Biochemist: The target is a PAS domain S-box-containing protein from Pseudomonas: MFNKALKSELMARTAELATYKGLVGALERSMAVVEFSPDGKVLRANENFLSTMGYRADQLAGLSHRDFCTSALAGSAEYREFWNQLRAGQFVSGTFQRVGGQGQHIWLEASYNPVKDENGRVVKVVKYALDVTAKVASEAETRGRLAALDRAMAVIEFDLGGNVLTANDSSRS

The starting binder is a nanobody: QVQLVESGGGLVQAEGSLRLSCLVSGDDIGDHHVGWYRQAPGKQREFVARIGFSGVPFYADSVRGRFTISKDNSKKTLYLQMGSLQPEDTAVYYCRLEEYPDYWGQGTQVTVSS

Predicted structure:
């Protein structure tokens, strides 16, 4: 009777663990993943994160979240508050500008997910991110084209007297 | 008000060594990502090495294993130790204090003869 109950419990917990591993694995295959200590030190990162940020695995030791941020952000009160929120267990998400290993600018769409222990203390923060640098660049190019077209259309617009209006950007319908 | 002054460049034979220094005044290098870049004649300026807040260095593939970046925050000085130099390393070397705004030095010439 004890052996049957223990075997059933072990099988149930093993199946549950496999399910959680499968869910985590799916995210790891599609997203850049990095884990931080509550004080912002890098604990680990997956290959997608390394490739996105331009780092090798042997460069992770000693890195902190500040190393991925611009100098202006890293020294700011907003940055200190950002980490205070994470240590308090708050999820944070958004689109973030970051700095890669060669100083290149990278845009990440990301969520920061505090992980708590049994006592409710944050023990790490898991970041899931997608590189949206090309999307941000494409949207900026598209926006610039639309603004230029809008100005060009304003220039050829006529008043009721048939004269071409010389426009600032305010002569648009 | 922030000034970067490179020194240590010169003429060296292939396989030789040089040590570049960049003295920073008007700011603390510990508050910035800092690095070395170079520009050969007729080419665009290219990344060589950088070191950030945590002191972890990063190198371009072309110099990894031959060059070592380091900094001394108390002396406000960034260094580049260049070893096993080749003619392809001939360039003007610039130090950079990233960002906002970026500060660049005037450059120091490194010439590697064959």
């Amino acid at each position: 009777m004890f052996n049957k109950a223990l075997k059933s419990e072990l099988m149930a917990r093993t199946a549950e663990l496999a399910t959680y591993k499968g869910l985590v694995g799916a995210l790891e295959r599609s997203m850049a993943v990095v884990e931080f200590s509550p004080d912002g030190k890098v604990l680990r990162a997956n290959e997608n994160f390394l490739s996105t940020m331009g780092y090798r695995a042997d460069q992770l030791a000693g890195l902190s979240h500040r190393d991925f941020c611009t100098s202006a952000l890293a020294g700011s009160a907003e940055y200190r508050e950002f980490w205070n929120q994470l240590r308090a267990g708050q999820f944070v998400s958004g689109t973030f500008q970051r700095v890669g290993g060669q100083g290149q600018h990278i845009w990440l769409e990301a969520s920061y997910n505090p992980v708590k222990d049994e006592n409710g203390r944050v023990v790490k923060v898991v970041k899931y991110a997608l590189d949206v640098t090309a999307k941000v660049a494409s949207e900026a190019e598209t926006r610039g084209r639309l603004a230029a077209l809008d100005r060009a259309m304003a220039v050829i617009e006529f008043d009721l007297g048939g004269n071409v209006l010389t426009a600032n950007d305010s002569s648009r319908s | 008000q922030v000034q970067l002054v490179e020194s240590g460049g010169g003429l060296v034979q292939a396989e030789g060594s040089l040590r570049l220094s960049c003295l920073v005044s008007g700011d603390d290098i510990g508050d910035h990502h800092v690095g070395w870049y170079r520009q050969a004649p007729g080419k665009q300026r290219e990344f060589v090495a950088r070191i950030g807040f945590s002191g972890v260095p990063f190198y371009a593939d072309s110099v990894r294993g031959r060059f070592t970046i380091s900094k001394d925050n108390s002396k406000k000085t960034l260094y580049l130790q260049m070893g096993s130099l080749q003619p392809e390393d001939t360039a003007v070397y610039y130090c950079r204090l990233e960002e906002y705004p970026d500060y660049w030095g005037q450059g120091t010439q490194v010439t590697v003869s064959s």

All structures and outcomes here are computed predictions, with no assay behind them.

The first candidate changes binder serine 54, numbered sequentially along the chain, to threonine. This CDR2 serine hydrogen-bonds to target Asp67 and the Gly62 backbone. Would that help or hurt?

Structural biologist: Neither, really, in the prediction, so serine stays. Threonine keeps both side-chain hydrogen bonds, though a bond from its backbone to Asp67 is lost. Its hydroxyl probably does the same job.

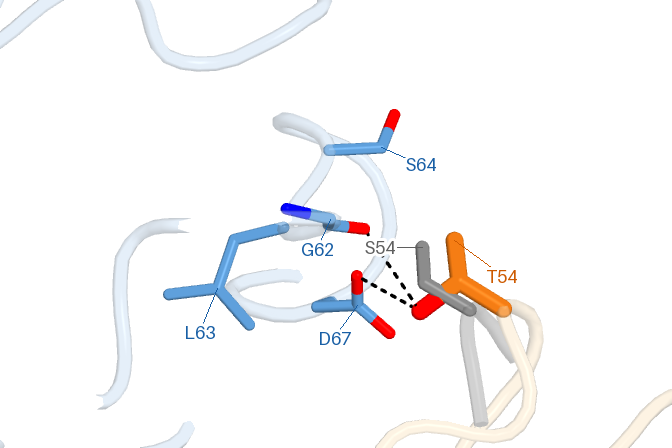
Serine 54 (gray) to threonine (orange), with target Gly62, Leu63, Ser64 and Asp67 in blue. Each close-up shows one of several predicted models, with close polar atoms joined by dashes; only those that persist from model to model count as bonds in the text.

Biochemist: In CDR2, Phe53 rests against target Arg66, Ser71 and Ala74, and its backbone bonds to Asp67. Is phenylalanine 53 to aspartate positive, negative or null for affinity?

Structural biologist: Negative, the prediction says, and no reliable bound arrangement emerges. Aspartate likely sacrifices nonpolar contact while bringing a negative charge near target Asp67.

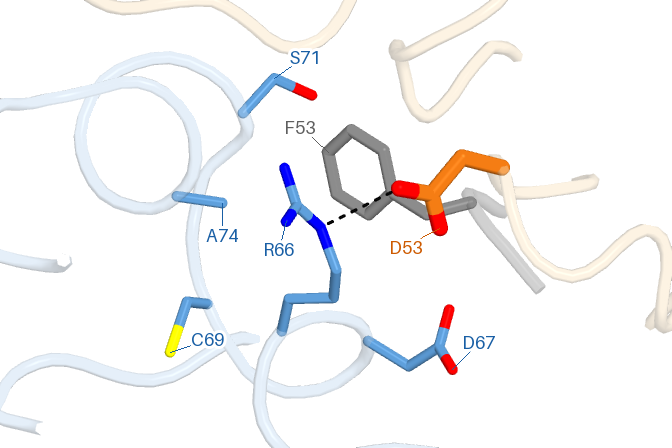
Phenylalanine 53 to aspartate, with target Arg66, Asp67, Ser71 and Ala74.

Biochemist: True or false: changing serine 54 to aspartate, replacing the hydroxyl that bonds to target Gly62 and Asp67, would boost affinity.

Structural biologist: False; predicted affinity drops sharply, and the binder's placement becomes uncertain. Aspartate cannot donate the hydroxyl's hydrogen bond and probably repels Asp67.

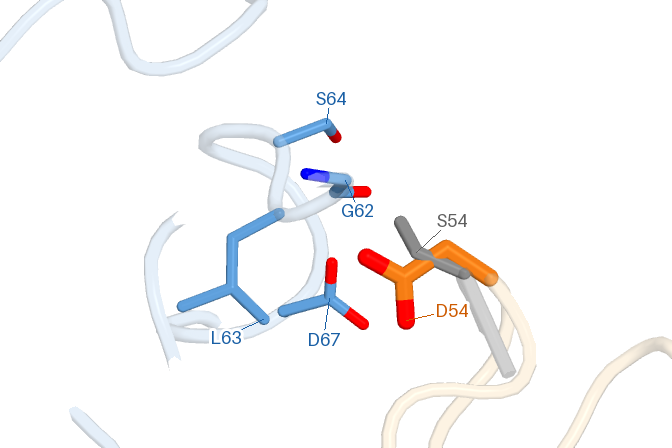
Serine 54 to aspartate, overlaid on the earlier pose, with target Gly62, Leu63, Ser64 and Asp67.

Biochemist: In CDR3, Glu99 lies against target Thr70. Would glutamate 99 to asparagine help or hurt?

Structural biologist: Neither, as modelled. Asparagine finds no lasting contact with the target, which suggests that the glutamate's charge and its touch on Thr70 contribute little.

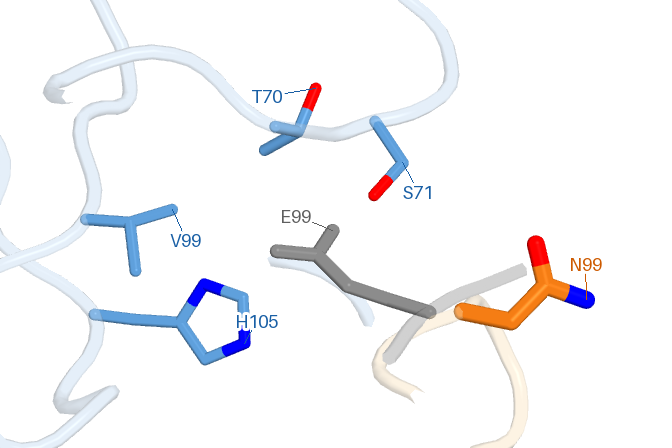
Glutamate 99 to asparagine, with target Thr70, Ser71, Val99 and His105.

Biochemist: Back at the binder's link to target Gly62 and Asp67, how do you rate serine 54 to phenylalanine?

Structural biologist: Strongly negative for predicted affinity, with no dependable model of the complex. The ring has no hydroxyl and is probably too bulky for this spot.

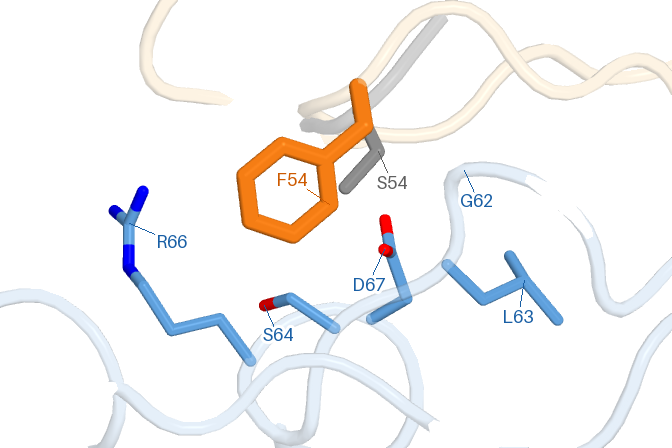
Serine 54 to phenylalanine, overlaid on the earlier pose, with target Gly62, Leu63, Arg66 and Asp67.

Biochemist: Serine 54 to glutamine offers those same target partners an amide instead. True or false: affinity rises.

Structural biologist: False; it is expected to fall, though less than with aspartate or phenylalanine. The binding geometry is again unsettled. Glutamine can donate hydrogen bonds, but may be too long to place them as serine does.

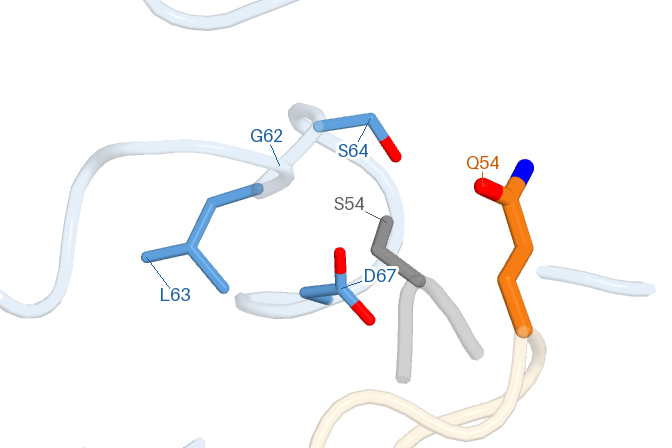
Serine 54 to glutamine, with target Gly62, Leu63, Ser64 and Asp67.

Biochemist: Would glutamate 99 to leucine, at the binder's contact with target Thr70, help or hurt?

Structural biologist: Hurt, by the prediction, which yields no trustworthy contacts to inspect. Since asparagine is tolerated, this position may prefer a polar side chain, charged or not.

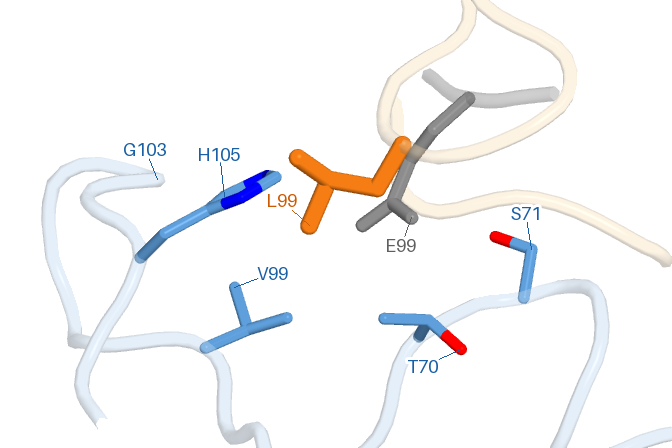
Glutamate 99 to leucine, with target Thr70, Ser71, Val99 and His105.

Biochemist: Phe58 in CDR2 sits against target Tyr55, Gln59 and Gly101. Rate phenylalanine 58 to leucine for affinity.

Structural biologist: Positive, by a large predicted margin, making this the best design so far. Leucine touches the same residues. Elsewhere, binder Tyr37 gains a hydrogen bond to the target's Gln102 backbone and binder Ser54 gains one to target Ser64, while binder Arg50 loses its bond to the target's Gly101 backbone. The smaller side chain may let the surrounding surfaces settle together better.

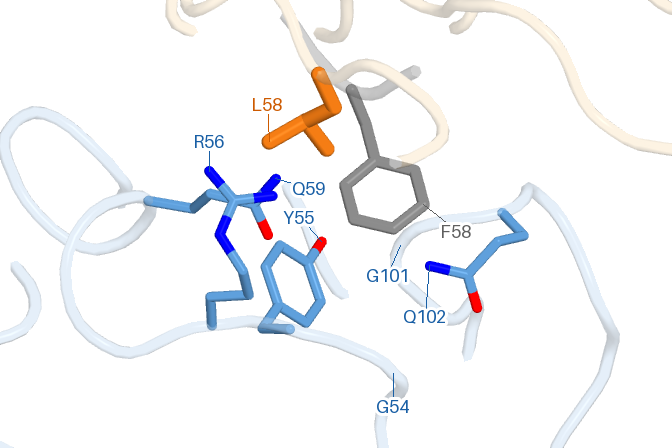
Phenylalanine 58 to leucine, with target Tyr55, Gln59, Gly101 and Gln102.

Biochemist: With Leu58 carried forward, take Glu98 in CDR3, whose backbone bonds to target Ser71. True or false: glutamate 98 to leucine boosts affinity.

Structural biologist: False; computed affinity goes down. Leucine meets target Gly103, and the Ser71 bond disappears. Binder Arg50 also trades packing against target Gln102 and Gly103 for hydrogen bonds to Tyr55 and the Gly101 backbone. A hydrophobic residue here may pull the interface into a less favorable arrangement.

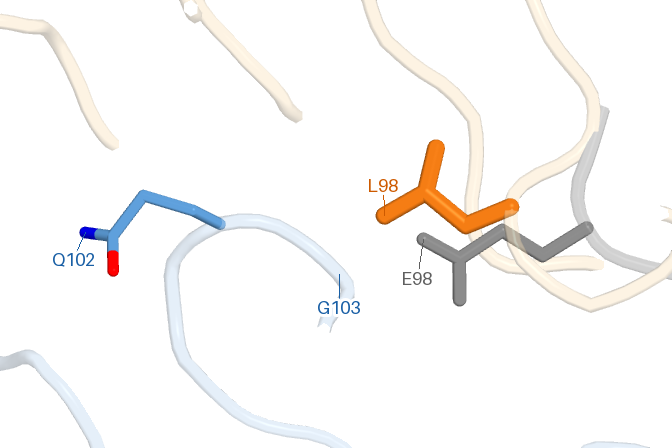
Glutamate 98 to leucine, with the earlier binder overlaid on the new pose beside target Gln102 and Gly103.

Biochemist: Would phenylalanine 53 to leucine help or hurt, given the ring's contacts with target Arg66, Ser71 and Ala74?

Structural biologist: Help, according to the prediction, so Leu53 joins Leu58 in the best design so far. It retains the Arg66 contact and the backbone bond to target Asp67, but gives up Ser71 and Ala74. Binder Ser54 also loses its bond to target Ser64. These losses don't explain the gain; perhaps a smaller nonpolar group simply fits more easily.

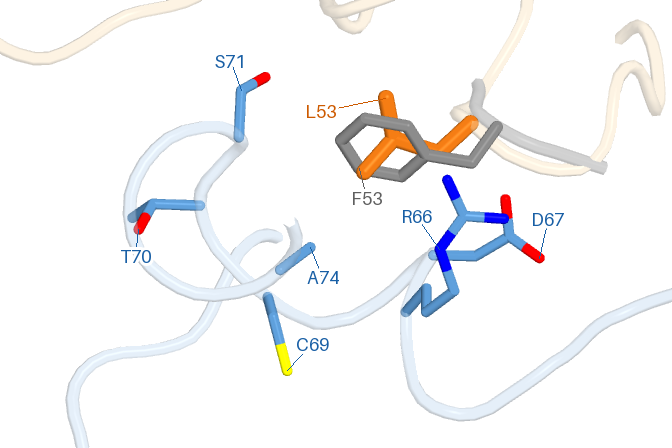
Phenylalanine 53 to leucine, with target Arg66, Asp67, Ser71 and Ala74.

Biochemist: Its CDR2 neighbor Gly52 only grazes target Asp67. Is glycine 52 to valine positive, negative or null?

Structural biologist: Positive for modelled affinity, and the substitution is kept alongside both leucines. Valine now sits snugly against Asp67. It probably fills space that glycine leaves empty, and may also stiffen the loop.

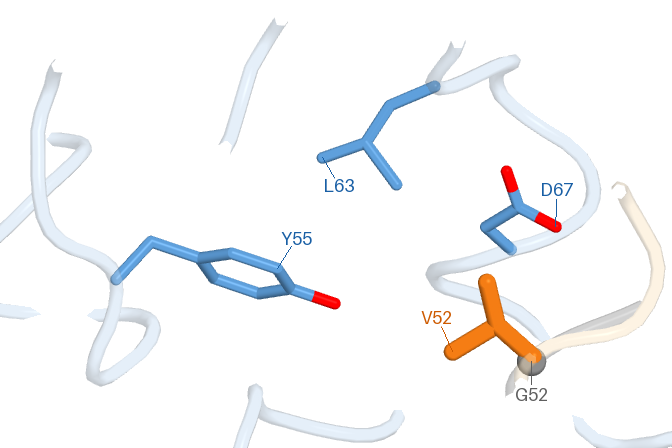
Glycine 52 to valine, with target Tyr55, Leu63 and Asp67.

Biochemist: Val56, also in CDR2, touches target Gly62 and Leu63. True or false: valine 56 to threonine strengthens binding.

Structural biologist: False; predicted affinity stays level, and valine remains. Threonine holds on to Leu63 but not Gly62. Its similar branched shape seems to be enough.

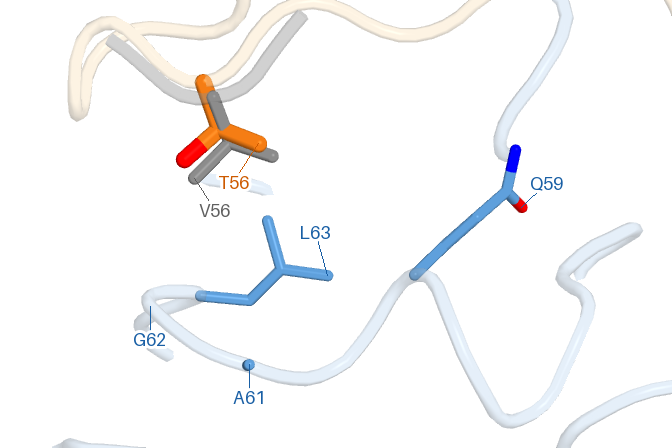
Valine 56 to threonine, with target Gln59, Ala61, Gly62 and Leu63.

Biochemist: Tyr100 in CDR3 leans on target His105. Would tyrosine 100 to asparagine help or hurt?

Structural biologist: Neither, really, as computed, so tyrosine stays. Asparagine only brushes target Thr70, Ala72, Gln97 and His105. However, binder His33 picks up packing with target Ser71, and binder Glu99 touches Thr70 and hydrogen-bonds to His105, which may offset the missing ring.

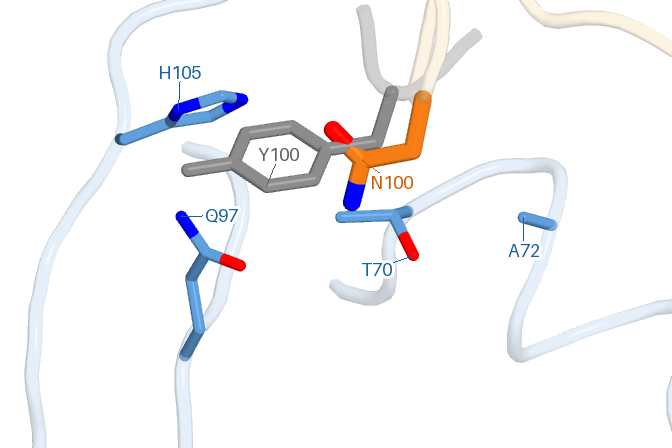
Tyrosine 100 to asparagine, with target Thr70, Ala72, Gln97 and His105.

Biochemist: How would you rate glutamate 98 to aspartate, where the binder's backbone bonds to target Ser71?

Structural biologist: Null, most likely; predicted binding hardly moves, and glutamate stays. Aspartate bonds to Ser71 through its side chain instead. Binder His33 loses its backbone bond to that serine, while binder Leu53 reaches it and binder Glu99 meets target Val99 and Gly103. Keeping the charge and a link to Ser71 may be why aspartate is tolerated where leucine is not.

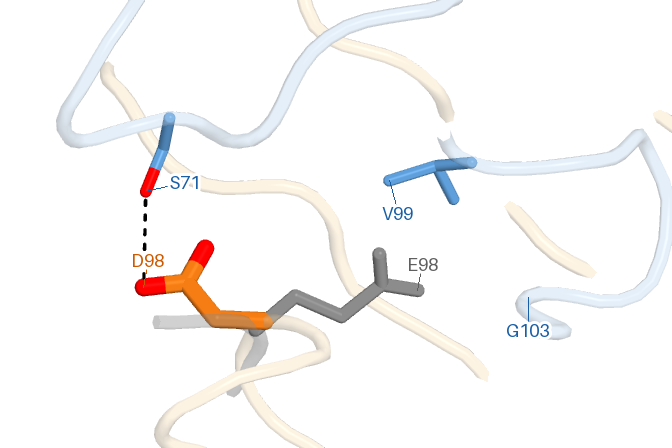
Glutamate 98 to aspartate, with target Ser71, Val99 and Gly103.

Biochemist: Arg96 in CDR3 hydrogen-bonds to the target's Gly103 backbone. True or false: arginine 96 to glutamine raises affinity.

Structural biologist: False; it is expected to hold steady, so arginine stays. Glutamine makes no consistent target contact, and binder Arg50 loses a bond to the target's Gly101 backbone. New bonds from binder Glu98 to the backbone and side chain of target Ser71 may compensate.

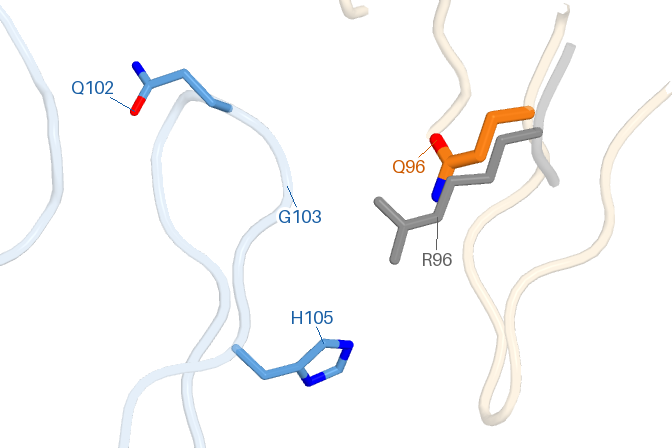
Arginine 96 to glutamine, with target Gln102, Gly103 and His105.

Biochemist: Which design comes out best overall?

Structural biologist: The one combining glycine 52 to valine, phenylalanine 53 to leucine and phenylalanine 58 to leucine. It is predicted to bind far better than the starting nanobody, with a confidently modelled interface. Its sequence is: QVQLVESGGGLVQAEGSLRLSCLVSGDDIGDHHVGWYRQAPGKQREFVARIVLSGVPLYADSVRGRFTISKDNSKKTLYLQMGSLQPEDTAVYYCRLEEYPDYWGQGTQVTVSS

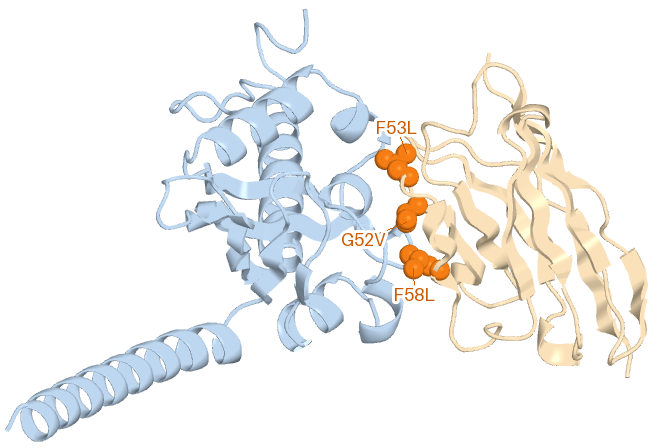
The final complex, with the target pale blue, the binder pale orange and the substituted side chains as orange spheres.

Biochemist: So what does this target want from a binder?

Structural biologist: The predictions favor a CDR2 with medium-sized aliphatic side chains around a small hydroxyl. That means Val52 against target Asp67, Leu53 against target Arg66, and Leu58 against target Tyr55, Gln59 and Gly101, with leucine beating phenylalanine at both sites. Position 54 needs serine or threonine to bond with target Gly62 and Asp67, while valine or threonine at 56 covers target Leu63.

Around these, binder Tyr37, Phe47 and Arg50 engage the target stretch from Gly100 to Gly103, binder His33 meets target Asp67, Cys69 and Ser71, and binder Asp61 forms a salt bridge with target Arg56, although no candidate tests those binder positions. CDR3 looks more forgiving, accepting individual polar substitutions at 96, 98, 99 and 100 without predicted gain. The predictions argue against leucine at 98 or 99, aspartate at 53 and, above all, an acidic or large side chain at 54.